Client: What is the target, and where does the antibody sit on it?

Consultant: The target is an acetyltransferase, possibly just one domain of it. The modelled site spans strands, loops and some helical residues, and it mixes charged side chains of both signs with aromatic ones. Every structure and effect discussed here is a computed prediction, with no experiment to confirm it.

Client: The binder is an antibody Fv, with each chain numbered sequentially rather than by an antibody scheme.

The target sequence is: MFLQHKGTNELVEILDMATLYDPCQKRVMGRSHAGEEMQEPESYLKFEMAFPSGESLPLCWIDPDYRVREKSGKELTYKG

The starting design, our initial template, is: VH: QVQLVQSGAEVKKPGASVKVSCKASGYTFTSHAIHWVRQAPGQGLEWMGYILIRSGIAKYNEKFKGKATMTSDTSASTAYMELSSLRSDDTAVYYCARELRRQLGFAYWGQGTTVTVSS VL: DIVMTQSPSTLSASVGDRVTITCKASQSVNILLAWYQQKPGKAPKLLISDATKLQSGVPSRFSGSGSGTEFTLTISSLQPDDFATYFCQQGYSLPDTFGQGTKLEIK

Here is the predicted structure of the unmutated complex.
Amino acid sequence: MFLQHKGTNELVEILDMATLYDPCQKRVMGRSHAGEEMQEPESYLKFEMAFPSGESLPLCWIDPDYRVREKSGKELTYKG
Amino acid sequence: QVQLVQSGAEVKKPGASVKVSCKASGYTFTSHAIHWVRQAPGQGLEWMGYILIRSGIAKYNEKFKGKATMTSDTSASTAYMELSSLRSDDTAVYYCARELRRQLGFAYWGQGTTVTVSS
Amino acid sequence: DIVMTQSPSTLSASVGDRVTITCKASQSVNILLAWYQQKPGKAPKLLISDATKLQSGVPSRFSGSGSGTEFTLTISSLQPDDFATYFCQQGYSLPDTFGQGTKLEIK
């Protein structure tokens, strides 16, 4: 899966999907595809990432308390 | 040069509240989180939580839910942490910190704010 | 919560010695471990990120190693400026947690 870094617009290949889906993990290992050479994996902050379409990540990937916010009627998509 | 400058020391009585400020400069304040870390006298470091500045969403260590409230004022480039219903075991130095983007670690720290709770 | 346990709690050594501080995690933290130095009355200073990556401005006598559950901070030739307390910190799983600290005393 590829995500986009909001600050740089670089495409980042996600190397561990289980980490991405776990809201208790604030970082995910990824590899930038910004150049011609293979980049070294780095740990990316999920709240700095979006889908390549520009859509925000699901709140349930970022916020351990998303079910509390869902019951309150708040938006389930992280907008950060 | 990233800089975090905190408000001055506070002496409070049990039951009172305190609001600590952390003014940021040298970077785009809204693009980062601000973390809060406490250190009781002679003790280690304890992570309290963070606030995502752009969204205002705060995440708390369960130990501090109901005790701490994290907010920010983006126009002042300032994060705040309020502690309510103070007790003597809330006596500590409270730090704000900002982490690195691409590696784990708090690279930038405020100077610390000493909060003393005594009768 | 992931418990981080440092050893030793206090370490006495002479200038020029090689010193080693160990940090053990109660479960795997992958490489998401940082090391800090703290002097009395001062905020912590980040030394090492991602278990092994030396931070800018930190002397090359500092190094980190390990992954998973066991990590080591090494000072290859102790200097007078290295008198401080050292903390490890995991950021793999919330809440972030710190080790209890290792006080390094210069003989």
């Amino acid at each position: 899966m590829f995500l986009q870094h909001k600050g740089t617009n670089e495409l980042v290949e996600i190397l561990d999907m289980a980490t991405l889906y776990d809201p208790c993990q604030k970082r995910v290992m990824g590899r930038s595809h910004a150049g011609e050479e293979m980049q070294e994996p780095e740990s990316y902050l999920k709240f700095e990432m979006a889908f390549p379409s520009g859509e925000s990540l699901p709140l349930c990937w970022i916020d351990p308390d998303y079910r509390v916010r869902e019951k309150s009627g708040k938006e389930l998509t992280y907008k950060g | 040069q990233v800089q975090l400058v905190q408000s001055g020391a506070e002496v409070k009585k049990p039951g009172a509240s305190v609001k600590v400020s952390c003014k940021a400069s040298g970077y785009t304040f809204t693009s980062h989180a601000i973390h809060w870390v406490r250190q009781a006298p002679g003790q280690g470091l304890e992570w309290m939580g963070y606030i995502l500045i752009r969204s205002g969403i705060a995440k708390y260590n369960e130990k501090f839910k109901g005790k701490a409230t994290m907010t920010s004022d983006t126009s002042a480039s300032t994060a705040y942490m309020e502690l309510s219903s103070l007790r003597s075991d809330d006596t500590a130095v409270y730090y704000c910190a900002r982490e690195l983007r691409r590696q784990l670690g708090f690279a930038y720290w405020g100077q610390g704010t000493t909060v003393t709770v005594s009768s | 919560d992931i418990v981080m346990t440092q050893s030793p709690s206090t370490l006495s050594a002479s200038v020029g010695d090689r010193v080693t501080i160990t940090c053990k995690a109660s479960q795997s933290v992958n490489i998401l471990l940082a090391w800090y130095q703290q002097k009395p009355g001062k905020a912590p200073k980040l030394l090492i990120s991602d278990a092994t990556k030396l931070q800018s401005g930190v002397p090359s006598r500092f190094s980190g190693s390990g992954s998973g559950t066991e990590f080591t901070l090494t000072i290859s030739s102790l200097q007078p400026d290295d008198f401080a307390t050292y903390f490890c910190q995991q950021g793999y799983s919330l809440p972030d947690t710190f080790g209890q600290g290792t006080k390094l005393e210069i003989k």

What happens with VH histidine 35 to arginine, VH arginine 101 to histidine and VL isoleucine 31 to leucine?

Consultant: VH Arg101, in CDR-H3, forms a salt bridge with target Glu48 and a backbone hydrogen bond to target Arg27. VH His35 and VL Ile31 only graze target Lys26 and Met29, respectively. Computed binding goes down sharply. No reliable pose emerges, so the cause is uncertain, though an arginine at VH 35 may be repelled by target Lys26.

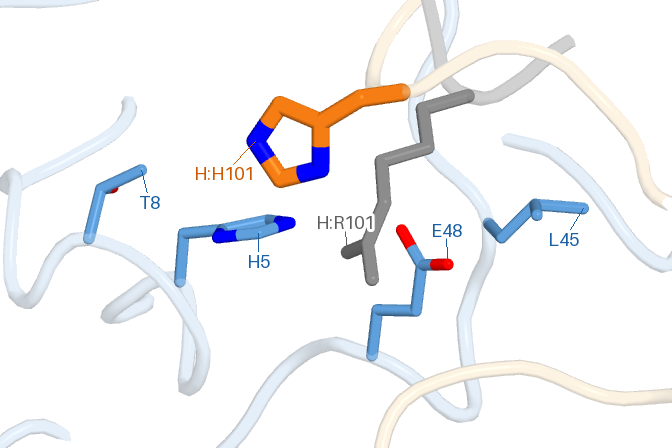
VH arginine 101 to histidine, with the old side chain in gray, the new one in orange, and target His5, Thr8, Leu45 and Glu48 in blue. Here and below, any dashes link polar atoms that lie close in one sampled model; only those that persist from model to model count as bonds in the text.

Client: What about VL isoleucine 31 to valine by itself?

Consultant: This CDR-L1 isoleucine lies at the rim, brushing target Met29. Computed binding is essentially unchanged, and the template stays. The shorter valine has no lasting contact with the target, which suggests that the touch on Met29 contributes little.

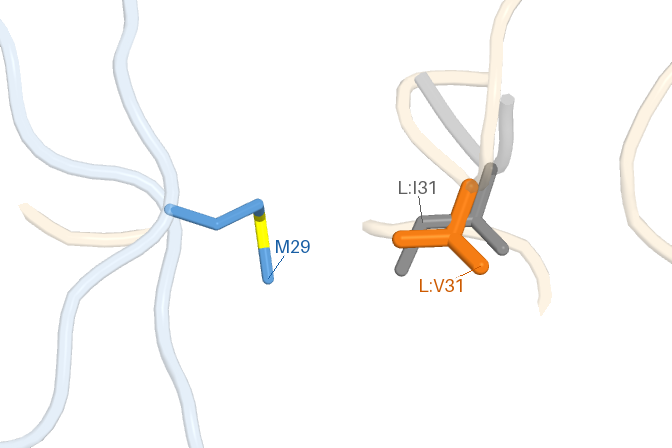
VL isoleucine 31 to valine, shown with target Met29.

Client: How does a design fare with VH leucine 52 to tyrosine, VH arginine 54 to serine and VL glycine 91 to aspartate?

Consultant: In CDR-H2, VH Leu52 rests against target Phe47 and Tyr78, and VH Arg54 against target Gly80. VL Gly91 just reaches target Lys26. This is a far poorer predicted binder, and it cannot be placed on the target with confidence. Added bulk at VH 52 or VL 91 could cause crowding, and serine may fall short of target Gly80, but these effects cannot be separated.

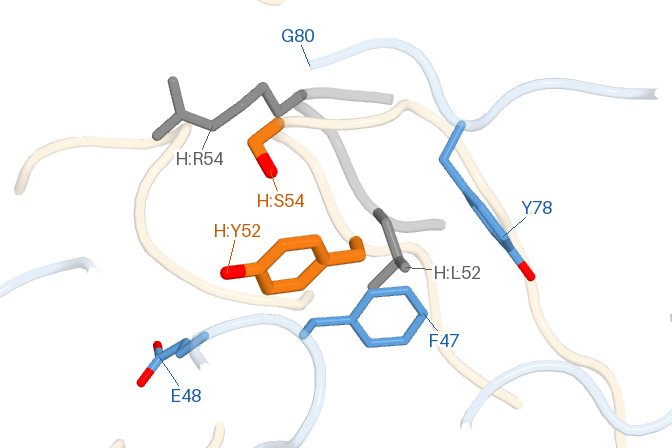
VH leucine 52 to tyrosine and arginine 54 to serine, near target Phe47, Glu48, Tyr78 and Gly80.

Client: And VL aspartate 50 to lysine?

Consultant: VL Asp50, in CDR-L2, makes only glancing contact with target Ser43. The predicted effect is strongly negative, with no dependable pose. So slight a contact does not explain the loss. Reversing the charge might disturb the nearby, arginine-rich CDR-H3, but that is conjecture.

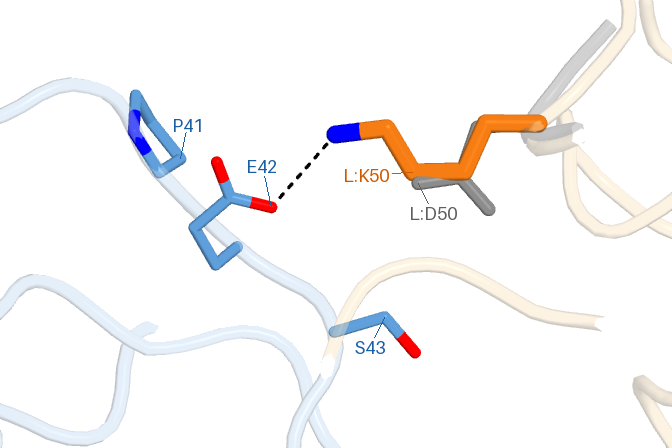
VL aspartate 50 to lysine, beside target Pro41, Glu42 and Ser43.

Client: Suppose the replacements are VH glutamate 99 to tyrosine, VL isoleucine 31 to asparagine and VL serine 93 to arginine.

Consultant: VH Glu99, in CDR-H3, forms salt bridges with target Lys26 and Arg27 and lies against target Leu45. VL Ile31 skims target Met29, and VL Ser93 skims target Cys24 and Gln25. The design is expected to be a much weaker binder, and its placement is unresolved. Losing the glutamate's charge pairing is a plausible cause, although this design alone cannot assign blame.

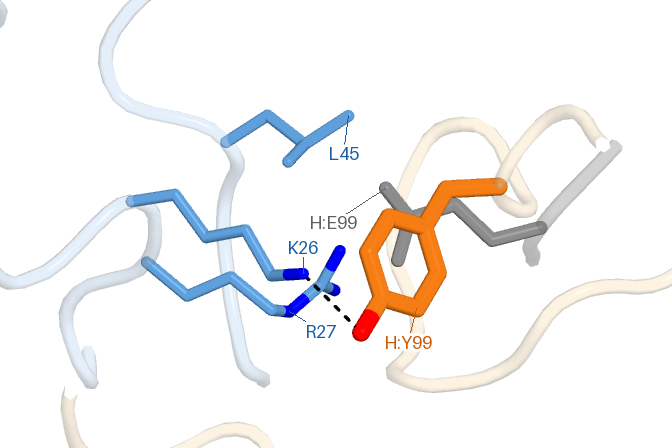
VH glutamate 99 to tyrosine, with target Lys26, Arg27 and Leu45.

Client: What does VH leucine 52 to phenylalanine do?

Consultant: That is the leucine lying against target Phe47 and Tyr78. Computed binding goes down. Phenylalanine keeps those neighbours and reaches target Gly80, while VH Tyr50 now meets target Phe47. The contacts do not account for the drop; perhaps a rigid ring fits here less comfortably than leucine. Extra contact need not mean a better fit.

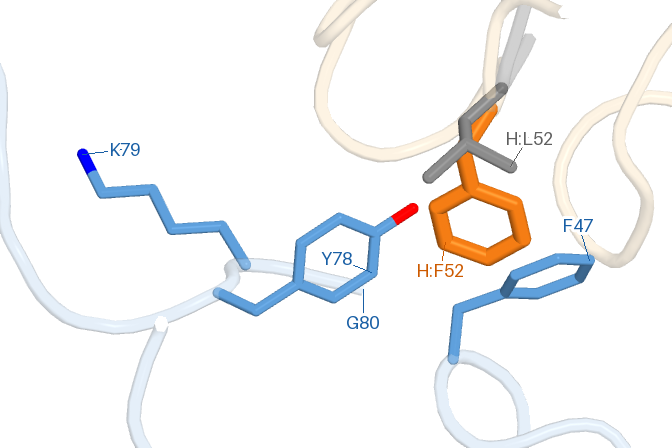
VH leucine 52 to phenylalanine, among target Phe47, Tyr78, Lys79 and Gly80.

Client: How about VH alanine 58 to isoleucine, VH arginine 101 to asparagine and VL aspartate 96 to tyrosine?

Consultant: The backbone of VH Ala58 hydrogen-bonds to target Arg69. VH Arg101 pairs with target Glu48, and VL Asp96, in CDR-L3, with target Lys26. The predicted effect is negative and large, leaving no trustworthy pose. Depriving target Lys26 of an acidic partner may matter, but the other replacements could contribute too.

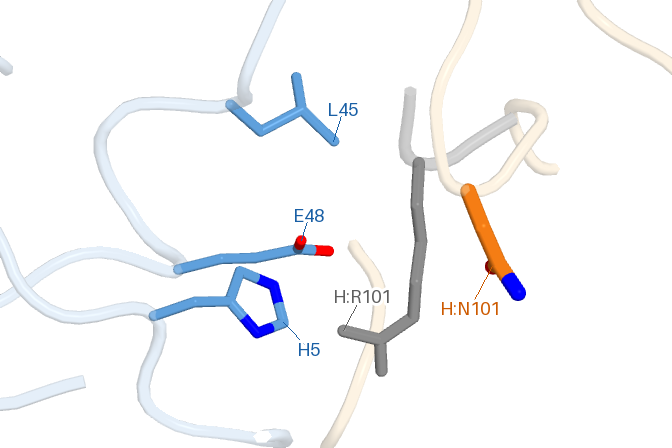
VH arginine 101 to asparagine, laid onto the template's pose near target His5, Leu45 and Glu48.

Client: What about VL serine 93 to arginine on its own?

Consultant: This CDR-L3 serine only brushes target Cys24 and Gln25. Computed binding goes up, and the design becomes the template. VL Arg93 lies against target Cys24 and forms a salt bridge with target Asp22, so its length and charge probably recruit an acid that serine cannot reach. The earlier loss in a design containing this replacement therefore likely comes from its companions.

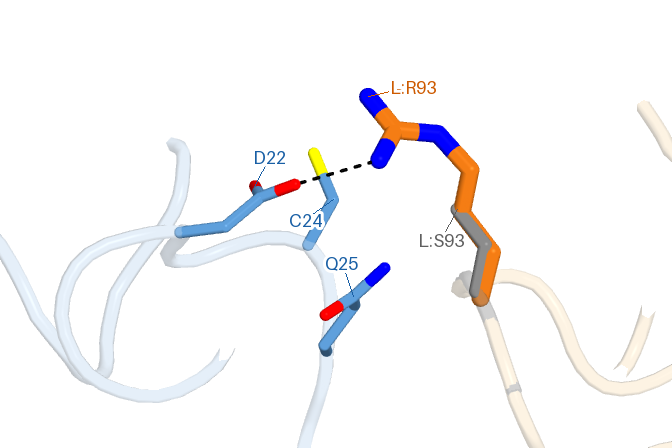
VL serine 93 to arginine, with target Asp22, Cys24 and Gln25.

Client: On that template, what follows from VH serine 55 to valine?

Consultant: VH Ser55, in CDR-H2, sits against target Tyr78. The result is a poorer predicted binder. Valine touches target Phe47 as well as Tyr78, and VH Arg54 also gains Phe47. However, VH Ala33 loses target Phe47, VH Leu52 loses target Tyr78, and VH Lys59 loses a salt bridge with target Asp65. The branched side chain seems to make room at its neighbours' expense.

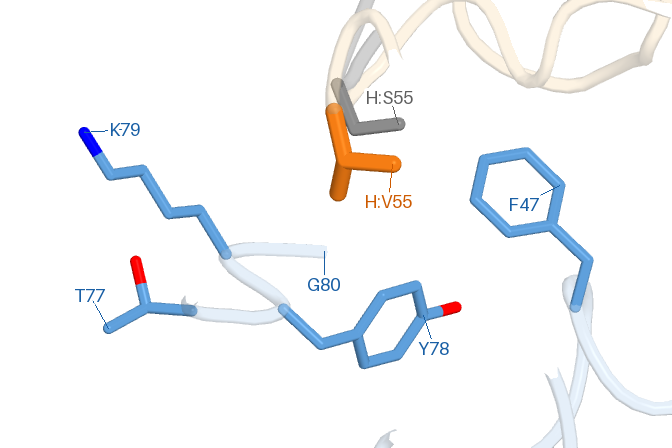
VH serine 55 to valine, near target Phe47 and the stretch from Thr77 to Gly80.

Client: And VH arginine 101 to glycine?

Consultant: The arginine's side chain lies along target Glu48 and pairs with its charge, while its backbone bonds to target Arg27. The predicted effect is negative. Glycine preserves the backbone bond, and VH His32 picks up a hydrogen bond to target Glu48. That apparently fails to make up for the missing side chain, and glycine may also loosen the loop.

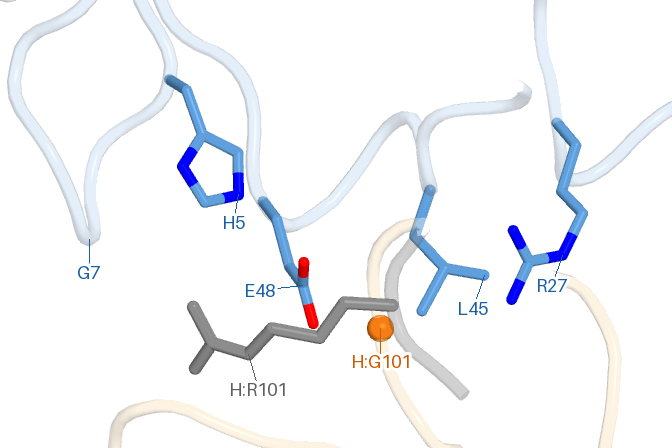
VH arginine 101 to glycine, with target His5, Arg27, Leu45 and Glu48.

Client: What comes of VH alanine 33 to serine, VH isoleucine 57 to leucine and VH glutamine 103 to lysine?

Consultant: VH Ala33 contacts target Phe47, VH Ile57 contacts target Tyr78, and VH Gln103 bonds through its backbone to target Arg27. The predicted effect is about neutral, so the template is kept. Serine and lysine retain the old contacts, while leucine shifts to target Asp63 and Arg69. These positions appear somewhat tolerant, although opposing effects could be cancelling.

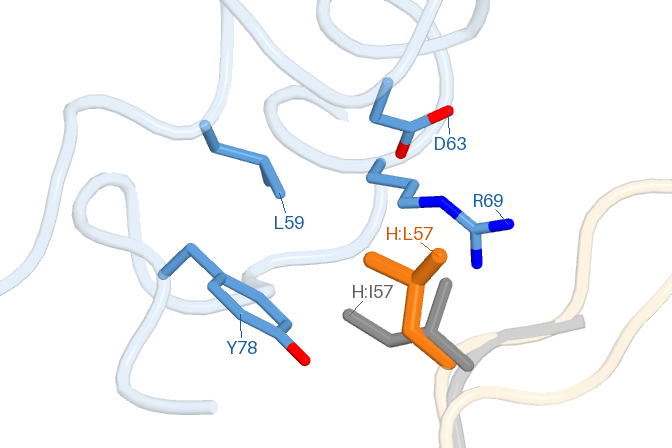
VH isoleucine 57 to leucine, among target Leu59, Asp63, Arg69 and Tyr78.

Client: How does VH glutamate 99 to tyrosine fare alone?

Consultant: This glutamate bridges target Lys26 and Arg27, next to target Leu45. Computed binding goes down steeply, and no convincing pose remains. Here the loss belongs to a single replacement. A bulky neutral ring probably cannot stand in for a carboxylate beside those basic residues, which could also explain the earlier combination containing it.

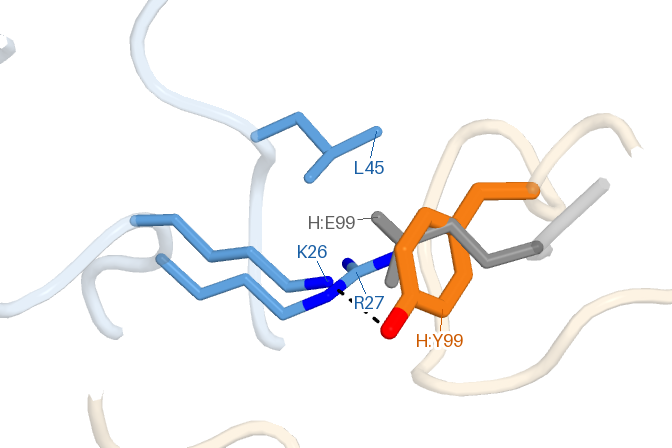
VH glutamate 99 to tyrosine, beside target Lys26, Arg27 and Leu45.

Client: What about VL arginine 93 to valine?

Consultant: The template's arginine pairs with target Asp22 and leans on target Cys24. This design is expected to be a weaker binder. Valine merely grazes target Cys24 and Gln25, and VL Tyr92 loses a hydrogen bond to target Gln25. As with serine, a short uncharged side chain leaves target Asp22 without this partner, supporting the idea that reach and charge matter here.

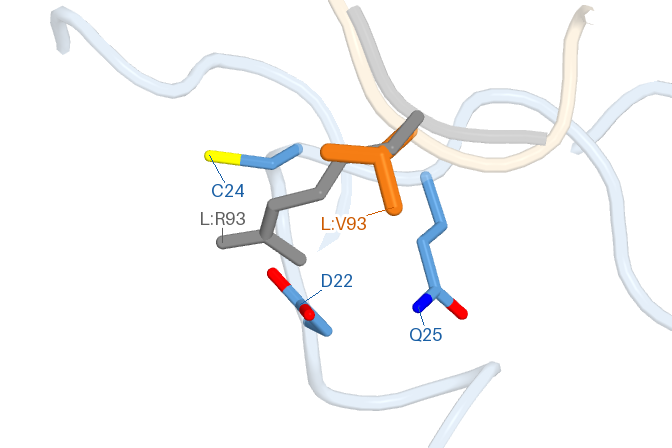
VL arginine 93 to valine, near target Asp22, Cys24 and Gln25.

Client: What happens with VH arginine 101 to tyrosine, VH glutamine 103 to serine and VH leucine 104 to asparagine?

Consultant: All lie in CDR-H3. VH Arg101 has its salt bridge with target Glu48, and both it and VH Gln103 make backbone bonds to target Arg27. VH Leu104 lightly touches target Lys26, Arg27 and Ser43. Computed binding goes up greatly, making this design the template.

VH Tyr101 nestles against target His5, Tyr44 and Glu48, and its backbone hydrogen-bonds to that of target Leu45. VH Ser103 pairs backbone to backbone with target Ser43, to which VH Asn104 also makes a backbone bond. The bonds to target Arg27 survive. Elsewhere, VH His32 bonds to target Glu48, VH Tyr50 meets target Phe47 and VL Leu32 meets target Ser43. Target Asp65 loses its salt bridge with VH Lys65, but also its like-charged neighbour VH Glu62.

The loop probably settles more closely along the target's strand, with ring packing and backbone bonds outweighing the lost salt bridges. No single replacement can take the credit.

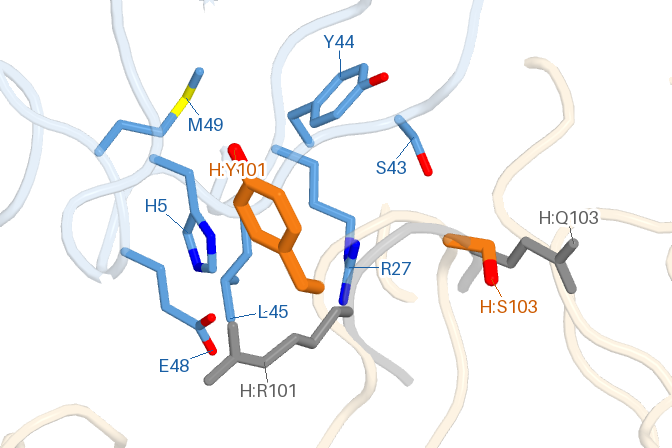
VH arginine 101 to tyrosine and glutamine 103 to serine, with target His5, Arg27, Ser43, Tyr44, Leu45 and Glu48.

Client: And VL arginine 93 to tyrosine, VL leucine 94 to isoleucine and VL aspartate 96 to glutamine?

Consultant: VL Arg93 and Asp96 form salt bridges with target Asp22 and Lys26, respectively. VL Leu94 shares a backbone hydrogen bond with target Cys24 and fits against target Cys24, Lys26 and Pro64. The design is a much poorer predicted binder, with too uncertain a pose to read contacts from. Removing CDR-L3's charge pairing is a likely reason, though isoleucine's different branching may add to it.

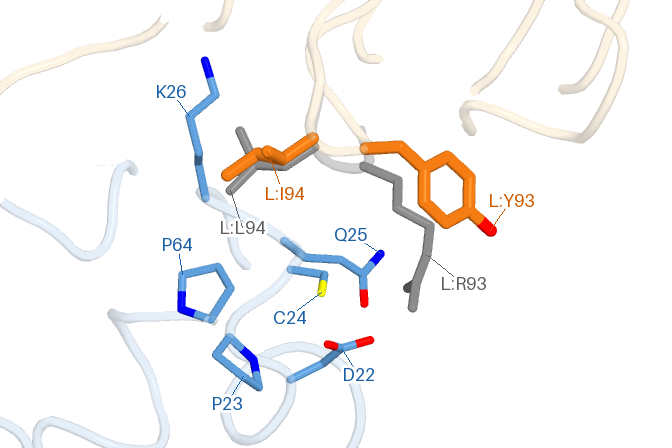
VL leucine 94 to isoleucine and arginine 93 to tyrosine, laid onto the template's pose near target Asp22 through Lys26 and Pro64.

Client: Which design comes out best overall?

Consultant: It is the current template, carrying VL serine 93 to arginine, VH arginine 101 to tyrosine, VH glutamine 103 to serine and VH leucine 104 to asparagine. Its interface is modelled with confidence, and it is expected to be a far stronger binder than the starting design.

Its sequence is: VH: QVQLVQSGAEVKKPGASVKVSCKASGYTFTSHAIHWVRQAPGQGLEWMGYILIRSGIAKYNEKFKGKATMTSDTSASTAYMELSSLRSDDTAVYYCARELYRSNGFAYWGQGTTVTVSS VL: DIVMTQSPSTLSASVGDRVTITCKASQSVNILLAWYQQKPGKAPKLLISDATKLQSGVPSRFSGSGSGTEFTLTISSLQPDDFATYFCQQGYRLPDTFGQGTKLEIK

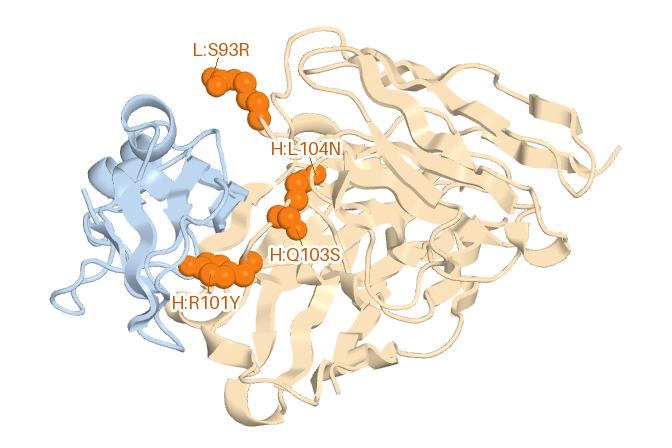
The whole final complex, with the target in pale blue, the binder in pale orange and the side chains that differ from the start as orange spheres.

Client: So what does this target want from a binder?

Consultant: The predictions favor matched charges: an acid at VH 99 facing target Lys26 and Arg27, and a long basic side chain at VL 93 reaching target Asp22. Aspartate at VL 96 also looks worth keeping for target Lys26, though it is only ever replaced in combination.

They also favor a CDR-H3 whose backbone bonds to target Arg27, Ser43 and Leu45, with aromatic Tyr101 and small polar Ser103 and Asn104 in VH taken as a set. VH Arg102, paired with target Glu10, and VL Leu94, against target Cys24 and Pro64, support the modelled interface, but their individual worth is untested.

Around target Phe47 and Tyr78, the predictions prefer leucine to phenylalanine at VH 52 and serine to valine at VH 55, so added bulk there looks unhelpful. They also argue against tyrosine at VH 99, glycine at VH 101, a short neutral residue at VL 93, and lysine in place of aspartate at VL 50.